The binder covers a largely hydrophobic helical face and the neighbouring loops of its target, the chemotaxis protein CheY or a CheY-like receiver domain from Pseudomonadota. The binder is a nanobody, and residues are numbered sequentially along each chain. All structures and binding outcomes here are computed, and none has been tested by experiment.

Target sequence: MASPAKALNGLRILVVEDNFLAAEVIRVVLEDNGYTVVGPVGRVDDGVRLAEAEALDGAVLDVNLNGDRCFPIAETLRGRGVPFMFLTGYDSSSIPAELRDTQRLGKPILEQQLIDAIGDLLAG

Starting nanobody: QVQLQESGGGLVQAGGSLRLSCAASGTISSIDNGGWYRQAPGKEREFVATILSDGITAYADSVKGRFTISRDNAKNTVYLQMNSLKPEDTAVYYCAVEVPLSRGGGYKKFYWGQGTQVTVSS

In silico complex, binder last:
């Protein structure tokens, strides 16, 4: 497990992903690049709880969480002004109009694509 | 009922190599994601390596450049090639896999192996 001593910039990123090993990849990539990971968690209700309670600089949300949609988490983050991005699969599920301009990264996730996308997210 | 069988552990001198295998059996059609973790006595289980269904891999910093995770989908097996072993690599190594439960549903079930001992002597 990465220690807090490896968090170079200290920015806190919520990760919501229902696949344990996929969540581990995201966590490792973010921690290797100096971020502090909040979570990962795999359920919408856990994601909403963390989105409400934690100090966050950004979030990475899988759209499909075991058949549920991440949109309640996204609405919570939007209400707090926390930038977030979606991870999308191959399905063509519609994103609500109020979330349509949200940054997206298609699966499968390549390490450099995630790093670049997070940088873009936090710069804006 | 899915069972994971790790093999390939043992005693090796520093600088040596081992290849761990994790074969999944039982009521499965395929492995989706695979990984390896390890636990030294008195320490928490720590991440070693992951390989996703699309071939994307991630490694702990302590093993990058020395360890390689791979998979053989036809055999439902995940491998960990461990080169340039150090005494610090001594641990019980646990395989982890996610297995699809139903087609089209997207649900996956996570399984741990029972562990295999790796001991690296100086």
């Amino acid at each position: 497990m990465a220690s807090p001593a490896k968090a170079l910039n200290g920015l806190r990123i919520l990760v919501v992903e229902d696949n344990f090993l996929a969540a581990e990849v995201i966590r490792v990539v973010l921690e290797d690049n100096g971020y502090t990971v909040v979570g990962p968690v795999g359920r919408v209700d856990d994601g909403v709880r963390l989105a409400e309670a934690e100090a966050l600089d950004g979030a990475v949300l899988d759209v499909n969480l075991n058949g549920d949609r991440c949109f309640p988490i996204a609405e919570t983050l939007r209400g707090r002004g926390v930038p977030f991005m979606f991870l999308t699969g191959y399905d063509s599920s519609s994103i609500p109009a109020e979330l349509r301009d949200t940054q997206r990264l298609g699966k499968p996730i390549l390490e450099q694509q995630l790093i670049d996308a997070i940088g873009d997210l936090l710069a804006g | 009922q899915v069972q994971l069988q790790e093999s390939g552990g043992g005693l090796v001198q520093a600088g040596g190599s081992l290849r761990l295998s994790c074969a999944a059996s039982g009521t499965i059609s395929s492995i989706d994601n695979g990984g390896w973790y390890r636990q030294a006595p008195g320490k928490e289980r720590e991440f070693v390596a992951t390989i996703l269904s699309d071939g994307i891999t991630a490694y702990a910093d302590s093993v990058k450049g020395r360890f390689t995770i791979s998979r053989d989908n036809a055999k439902n097996t995940v491998y960990l090639q461990m080169n340039s072993l150090k005494p610090e690599d001594t641990a019980v190594y646990y395989c982890a896999v996610e297995v699809p439960l139903s087609r089209g549903g997207g649900y996956k079930k996570f399984y741990w192996g029972q562990g295999t001992q790796v001991t690296v002597s100086s």

At the outset, the binder's CDR2 lies across target A22, V25 and V28 and reaches the loop at P108 to L110. Binder Y37 and F110 meet target F20 and L21, while binder E98 hydrogen-bonds to their backbone. Binder Y37 also bonds to target E24, and binder K64 forms a salt bridge with target D32. Each variant is made from the best design so far, called the working design, and compared with it.

Q: Do D to G at position 54 and I to L at position 56 make the association less stable?

A: No, it is predicted to become more stable, and both mutations enter the working design. Binder D54 rested against target P108, which glycine only grazes. Binder I56 touched target P108, I109 and L110, whereas leucine keeps I109 and reaches V25, V29 and E111. Leucine branches farther from the backbone and may fit better between helix and loop, though neither mutation is tested alone.

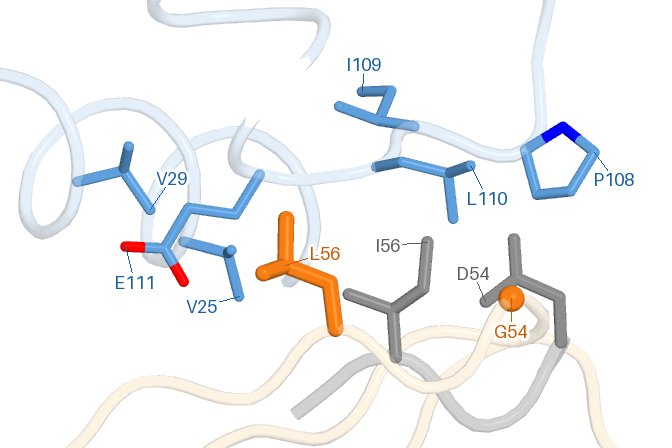
I to L at 56 and D to G at 54, with old side chains gray, new ones orange, and target residues including V25, V29, P108 and I109 blue. Here and below, any dashes link polar atoms that lie close in one sampled model; the text goes by what most predictions agree on, which may be fewer bonds.

Q: Should I expect N to T at position 33 to leave binding intact, or change it?

A: Expect a change for the worse, so asparagine stays. In CDR1, threonine still touches target L21 and adds a hydrogen bond to N19. However, binder Y37 loses its bond to target E24, and binder E98 trades its backbone bonds for one to target N19. The branched side chain may unsettle the surrounding polar network.

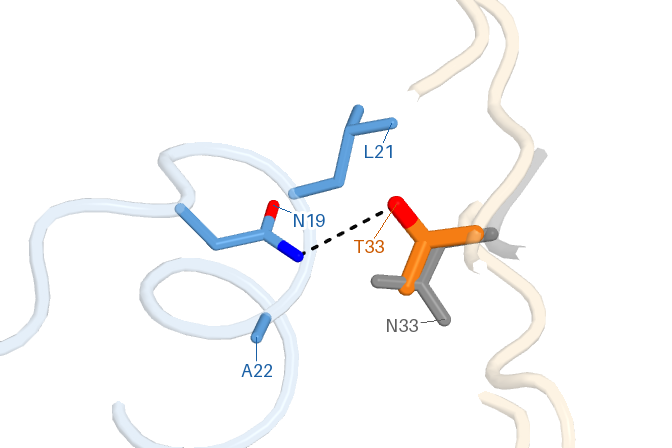
N to T at 33, beside target N19, L21 and A22.

Q: How should a variant with L to A at position 52 and L to H at position 56 rank against the working design?

A: Far below it in predicted binding, with no reliable bound arrangement. Binder L52 covered target A22 and V25, next to the patch held by binder L56. Shrinking one leucine and making the other polar plausibly strips hydrophobic cover from the helix.

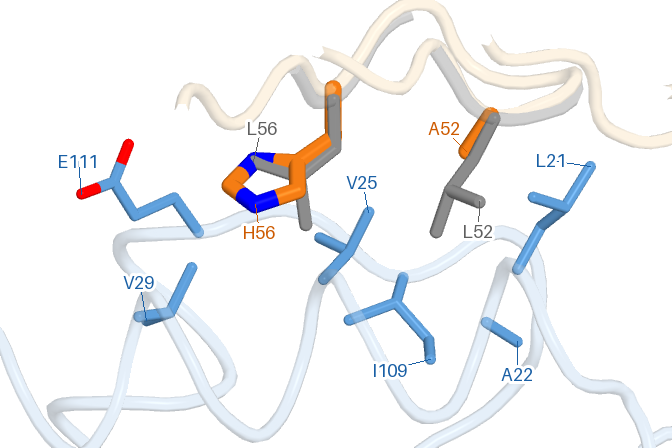
L to A at 52 and L to H at 56, overlaid on the earlier pose with target A22, V25, V29 and I109.

Q: How would you characterise the impact of L to R at position 56 on the bound state?

A: It is predicted to be greatly destabilised, and the binder cannot be placed with confidence. This single mutation shows that position 56 matters. Arginine's charge probably sits poorly among target V25, V29 and I109, even with E111 nearby.

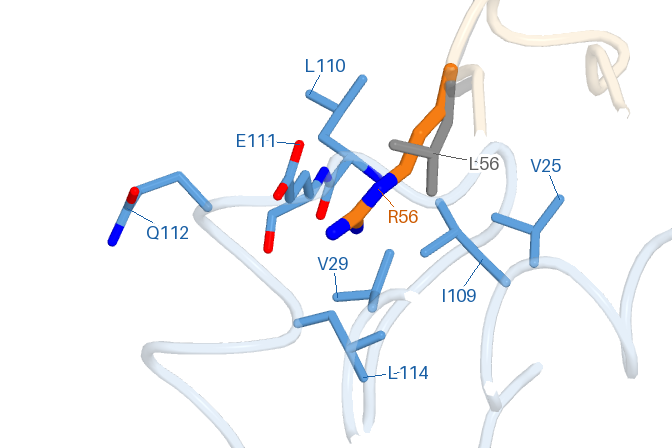
L to R at 56, overlaid on the earlier pose with target V25, V29, I109 and E111.

Q: Are G to S at position 34 and G to I at position 35 worth making?

A: Probably not; binding is predicted to fall sharply. Both CDR1 glycines only brush target L21, and the variant has no dependable pose. Added side chains might crowd L21 or strain the nanobody's own fold.

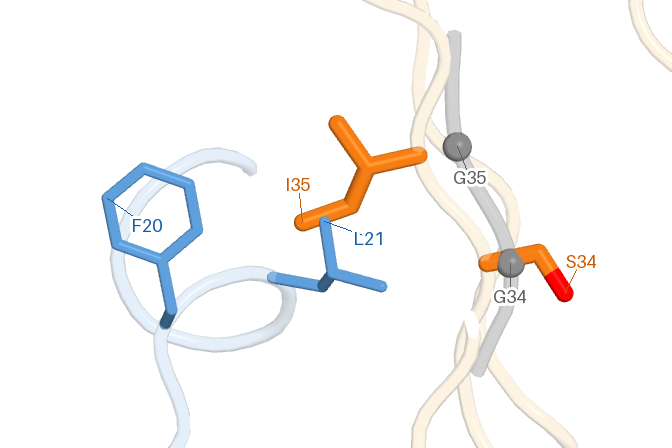
G to S at 34 and G to I at 35, overlaid on the earlier pose with target F20 and L21.

Q: Does E to D at position 98 make the association less stable?

A: No, the modelled association becomes more stable, and D98 is carried forward. In CDR3, glutamate lay against target N19 and L21 and bonded to the backbone of F20 and L21. Aspartate hydrogen-bonds to N19 instead. Binder A96 and W112 gain contact with target F20, while binder Y107 leaves target N66 and G67. The shorter acid may let the binder settle closer around F20.

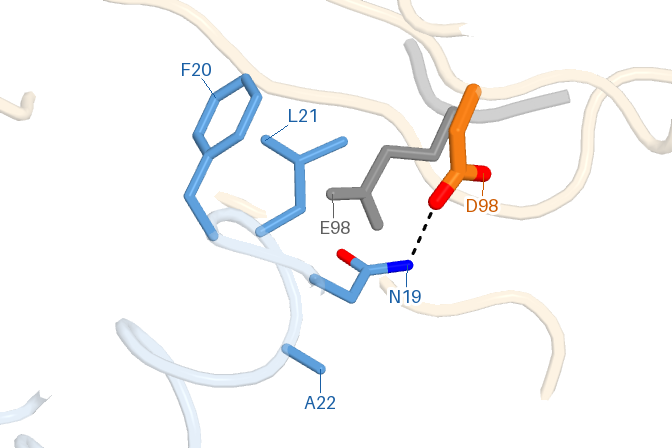
E to D at 98, with target N19, F20, L21 and A22.

Q: Should G to M at position 34, A to L at position 58 and F to Q at position 110 leave binding intact?

A: No, predicted binding becomes much worse, and no clear pose emerges. Binder A58 sat against target V25 and V28, binder G34 near L21, and binder F110 against N19 and F20. Crowding at the small positions or loss of the aromatic ring could be responsible.

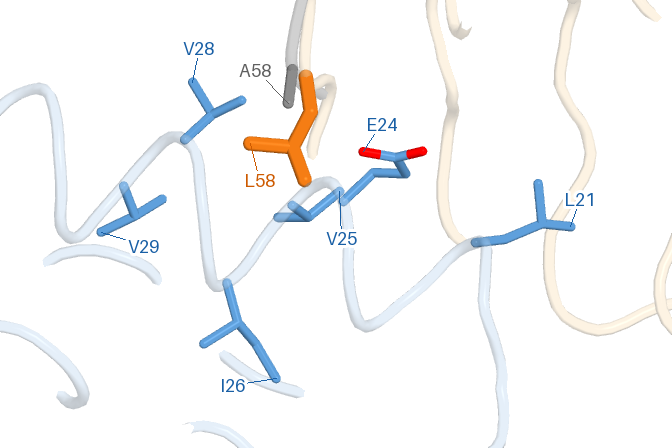
A to L at 58, overlaid on the earlier pose with target E24, V25, V28 and V29.

Q: Where should a variant with N to R at position 33 and G to A at position 54 rank?

A: Far below the working design in predicted binding, with its placement uncertain. Binder N33 touched target L21, and binder G54 skimmed target P108. A long, charged arginine may not fit beside L21, or the CDR2 turn may resist alanine.

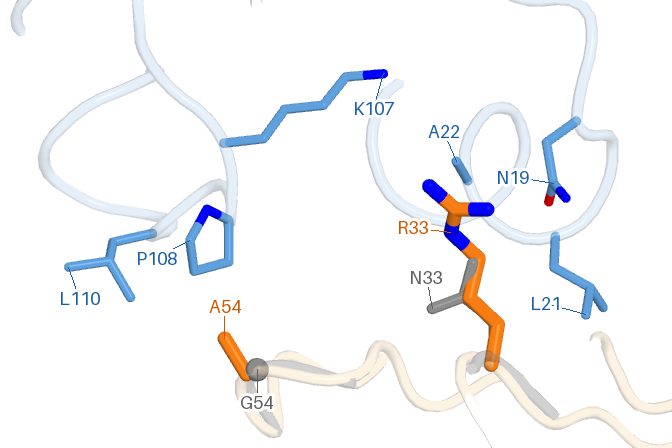
N to R at 33 and G to A at 54, with target N19, L21 and P108.

Q: What do S to Y at position 29 and Y to F at position 59 do to the bound state?

A: Its computed stability is about the same, and the working design stands. Binder position 29, in CDR1, makes no lasting target contact with either side chain, and either ring at binder position 59 only grazes target V28.

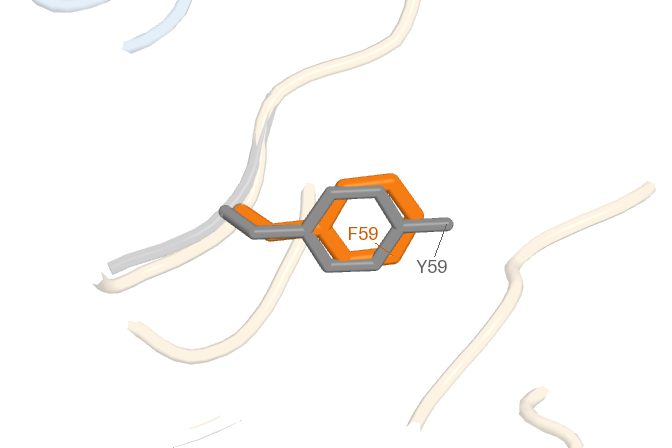
Y to F at 59, with no target residue close enough to draw.

Q: Is it worth trying Y to V at position 59 with F to P at position 110?

A: Probably not; binding is predicted to fall. Valine remains marginal to target V28, while proline meets target F20 and L21 where phenylalanine met N19 and F20. The binder shifts, with its F47 moving from target E24 to V28 and its A96 leaving F20. Proline may constrain CDR3 awkwardly, but valine could contribute too.

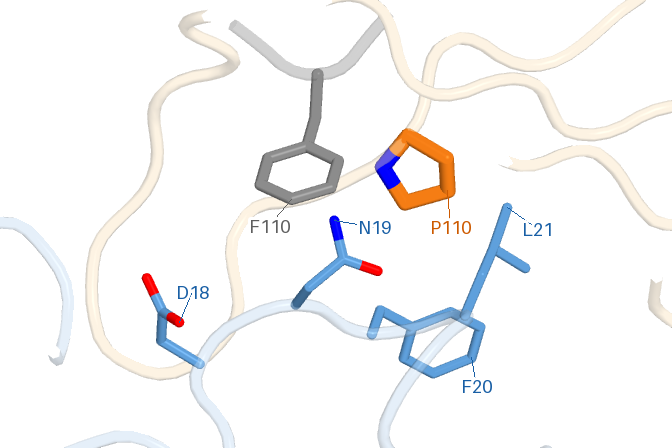
F to P at binder position 110, with target N19, F20 and L21.

Q: Do T to Y at position 50, K to Y at position 108 and F to Q at position 110 make the association less stable?

A: Yes, it is predicted to be far less stable, with no trustworthy pose. Binder T50 fitted against target L21 and V25, where tyrosine may be too bulky. Glutamine removes a hydrophobic partner of target F20, while binder K108 had only slight contact with target N19 to lose.

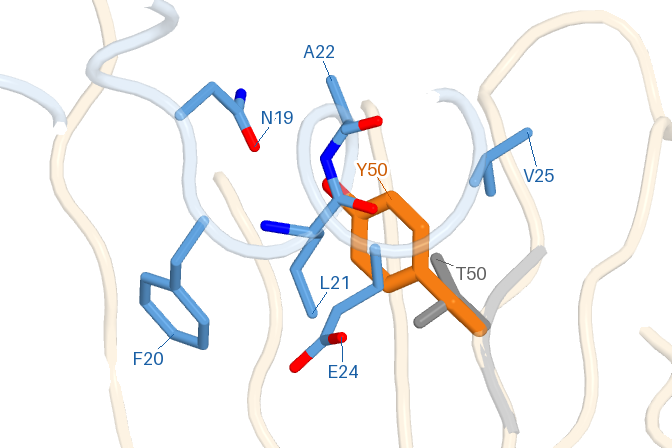
T to Y at 50, overlaid on the earlier pose with target L21, E24 and V25.

Q: Should I expect Y to F at position 59 alone to leave binding intact, or change it?

A: Expect it to stay intact; the mutation is not adopted here. Both rings scarcely reach target V28, so the hydroxyl appears to contribute little.

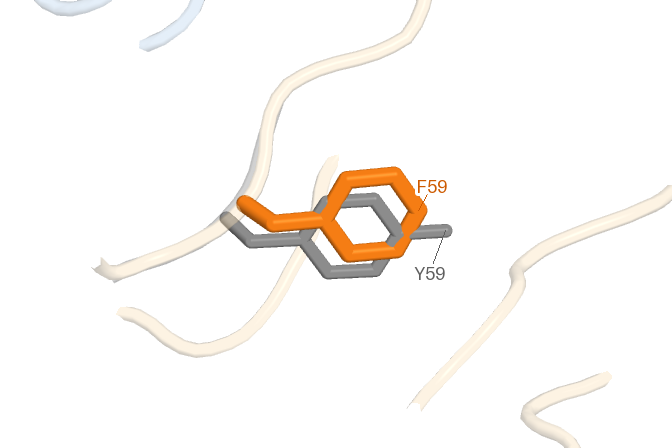
Y to F at 59, with no target residue within drawing range.

Q: How should a variant with K to E at position 108 and F to L at position 110 rank?

A: Above the working design in predicted binding, so both mutations are kept. Binder position 108 still only brushes target N19. Binder L110 covers target F20 and L21 instead of N19 and F20. Binder N33 gains a hydrogen bond to target N19, and binder Y37 and F47 gain packing against E24 and V28 respectively, though binder A96 leaves F20. Leucine may suit this hydrophobic pair, but the charge reversal could also help.

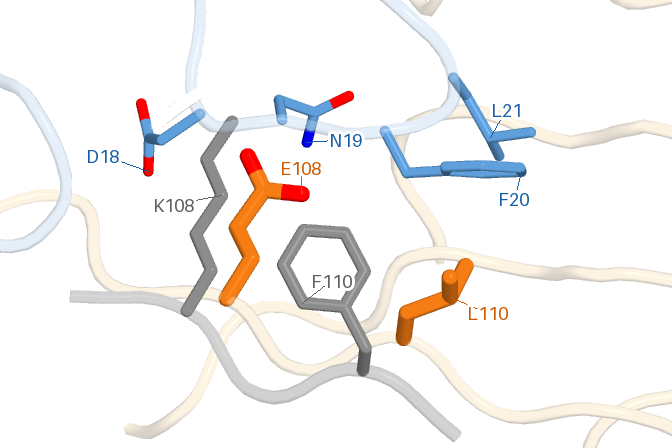
K to E at 108 and F to L at 110, with target N19, F20 and L21.

Q: How do T to A at position 57, Y to F at position 59 and P to R at position 100 affect the bound state?

A: It is predicted to be stabilised, and all three join the working design. Binder positions 57 in CDR2 and 100 in CDR3 make no persistent target contact before or after. Binder F59, earlier neutral alone, still only skims target V28. The contacts do not explain this gain.

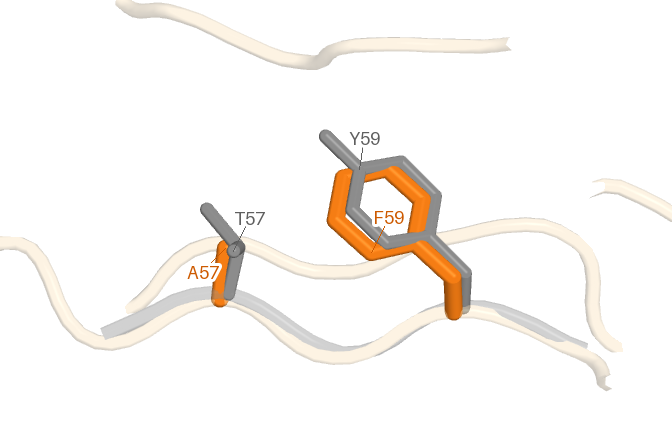
T to A at 57 and Y to F at 59, with no target residue near enough to show.

Q: Are L to E at position 52, G to R at position 54 and A to K at position 58 worthwhile?

A: Probably not; predicted binding drops steeply, and the pose is unresolved. Binder L52 and A58 covered target A22, V25 and V28, while binder G54 lay near target P108 and L110. Burying charges against this nonpolar surface is likely to be costly.

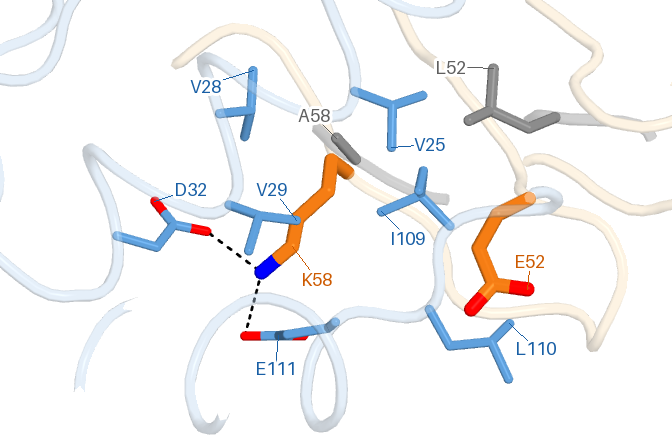
L to E at 52 and A to K at 58, with target V25, V28, V29 and D32.

Q: Do L to G at position 56 and L to A at position 110 make the association less stable?

A: Yes, the modelled association is much less stable. Glycine loses leucine's hold on target V25, V29, I109 and E111, and alanine keeps F20 but loses L21. The binder moves, breaking the bond from its Y37 to target E24 and parting its T50 from L21. Removing hydrophobic bulk at both ends probably loosens the whole interface.

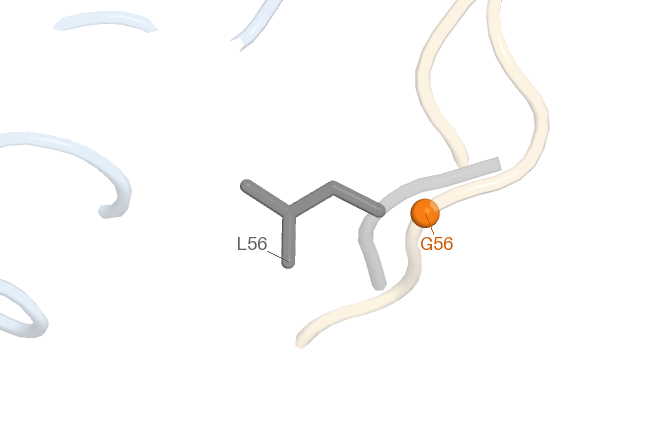
L to G at 56, with the old binder overlaid on the new pose and no target residue close enough to draw.

Q: Should L to Y at position 56 and A to Q at position 96 leave binding intact, or change it?

A: They are predicted to change it greatly for the worse. Tyrosine keeps target V29 and E111 and bonds to D32, but gives up V25 and I109. In CDR3, glutamine presses on target L21, which alanine hardly reached. The pose shifts, and binder E108 gains a salt bridge with target K107, but binder N33 and Y37 lose their hydrogen bonds and binder T50 leaves L21. The larger side chains may displace the binder at a cost the new contacts cannot repay.

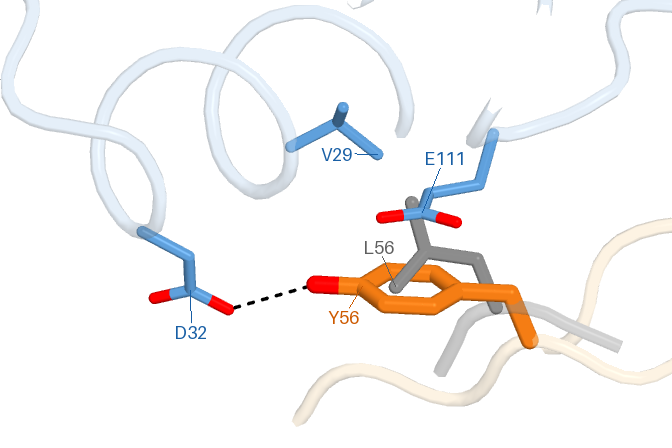
L to Y at 56, with the old binder overlaid on the new pose beside target V29, D32 and E111.

Q: Where should a variant with T to N at position 50 and L to R at position 52 rank?

A: Far below the working design in predicted binding, without a convincing pose. Binder T50 and L52 covered target L21, A22 and V25, where an amide and a charged group probably find few polar partners.

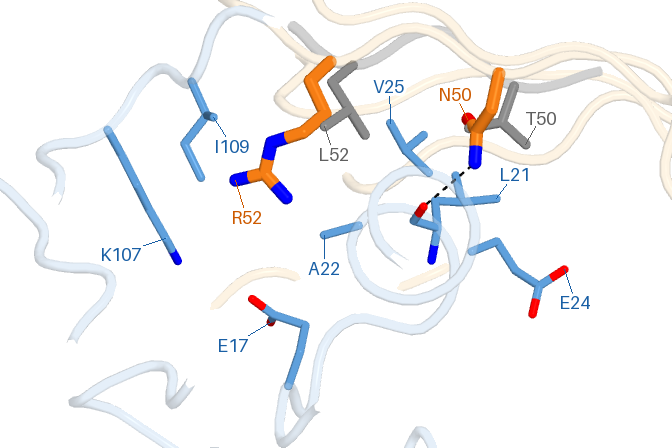
T to N at 50 and L to R at 52, with target L21, A22, E24 and V25.

The best design overall carries G54, L56, A57, F59, D98, R100, E108 and L110. It is predicted to bind far better than the starting nanobody, with a confidently modelled interface.

Final sequence: QVQLQESGGGLVQAGGSLRLSCAASGTISSIDNGGWYRQAPGKEREFVATILSGGLAAFADSVKGRFTISRDNAKNTVYLQMNSLKPEDTAVYYCAVDVRLSRGGGYEKLYWGQGTQVTVSS

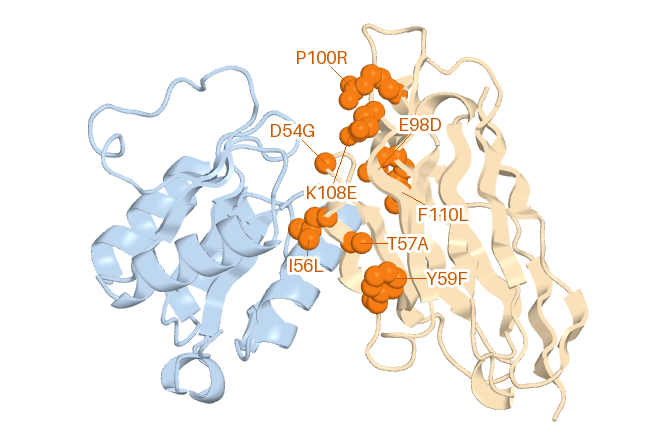
The whole final complex, with the target pale blue, the binder pale orange, and side chains that differ from the start as orange spheres.

The predictions favor a binder that covers the target's hydrophobic face with closely fitting, uncharged side chains. In CDR2, that means leucine at 56 between target V25, V29 and I109, leucine at 52 over A22 and V25, and compact T50 and A58. Around target F20 and L21, they favor binder Y37, L110 and W112, with asparagine at 33 and the short acid at 98 bonding to target N19. The bond from binder Y37 to target E24 and the salt bridge from binder K64 to target D32 complete the interface, though neither binder position is varied.

The predictions most directly disfavor arginine at binder position 56 and threonine at 33. Less certainly, because the mutations come in combinations, they discourage charges at 52 and 58, extra bulk at 34, 35, 50 and 96, and very small or aromatic replacements for L56. On this surface, a new hydrogen bond or salt bridge appears to be a poor trade for a close hydrophobic fit.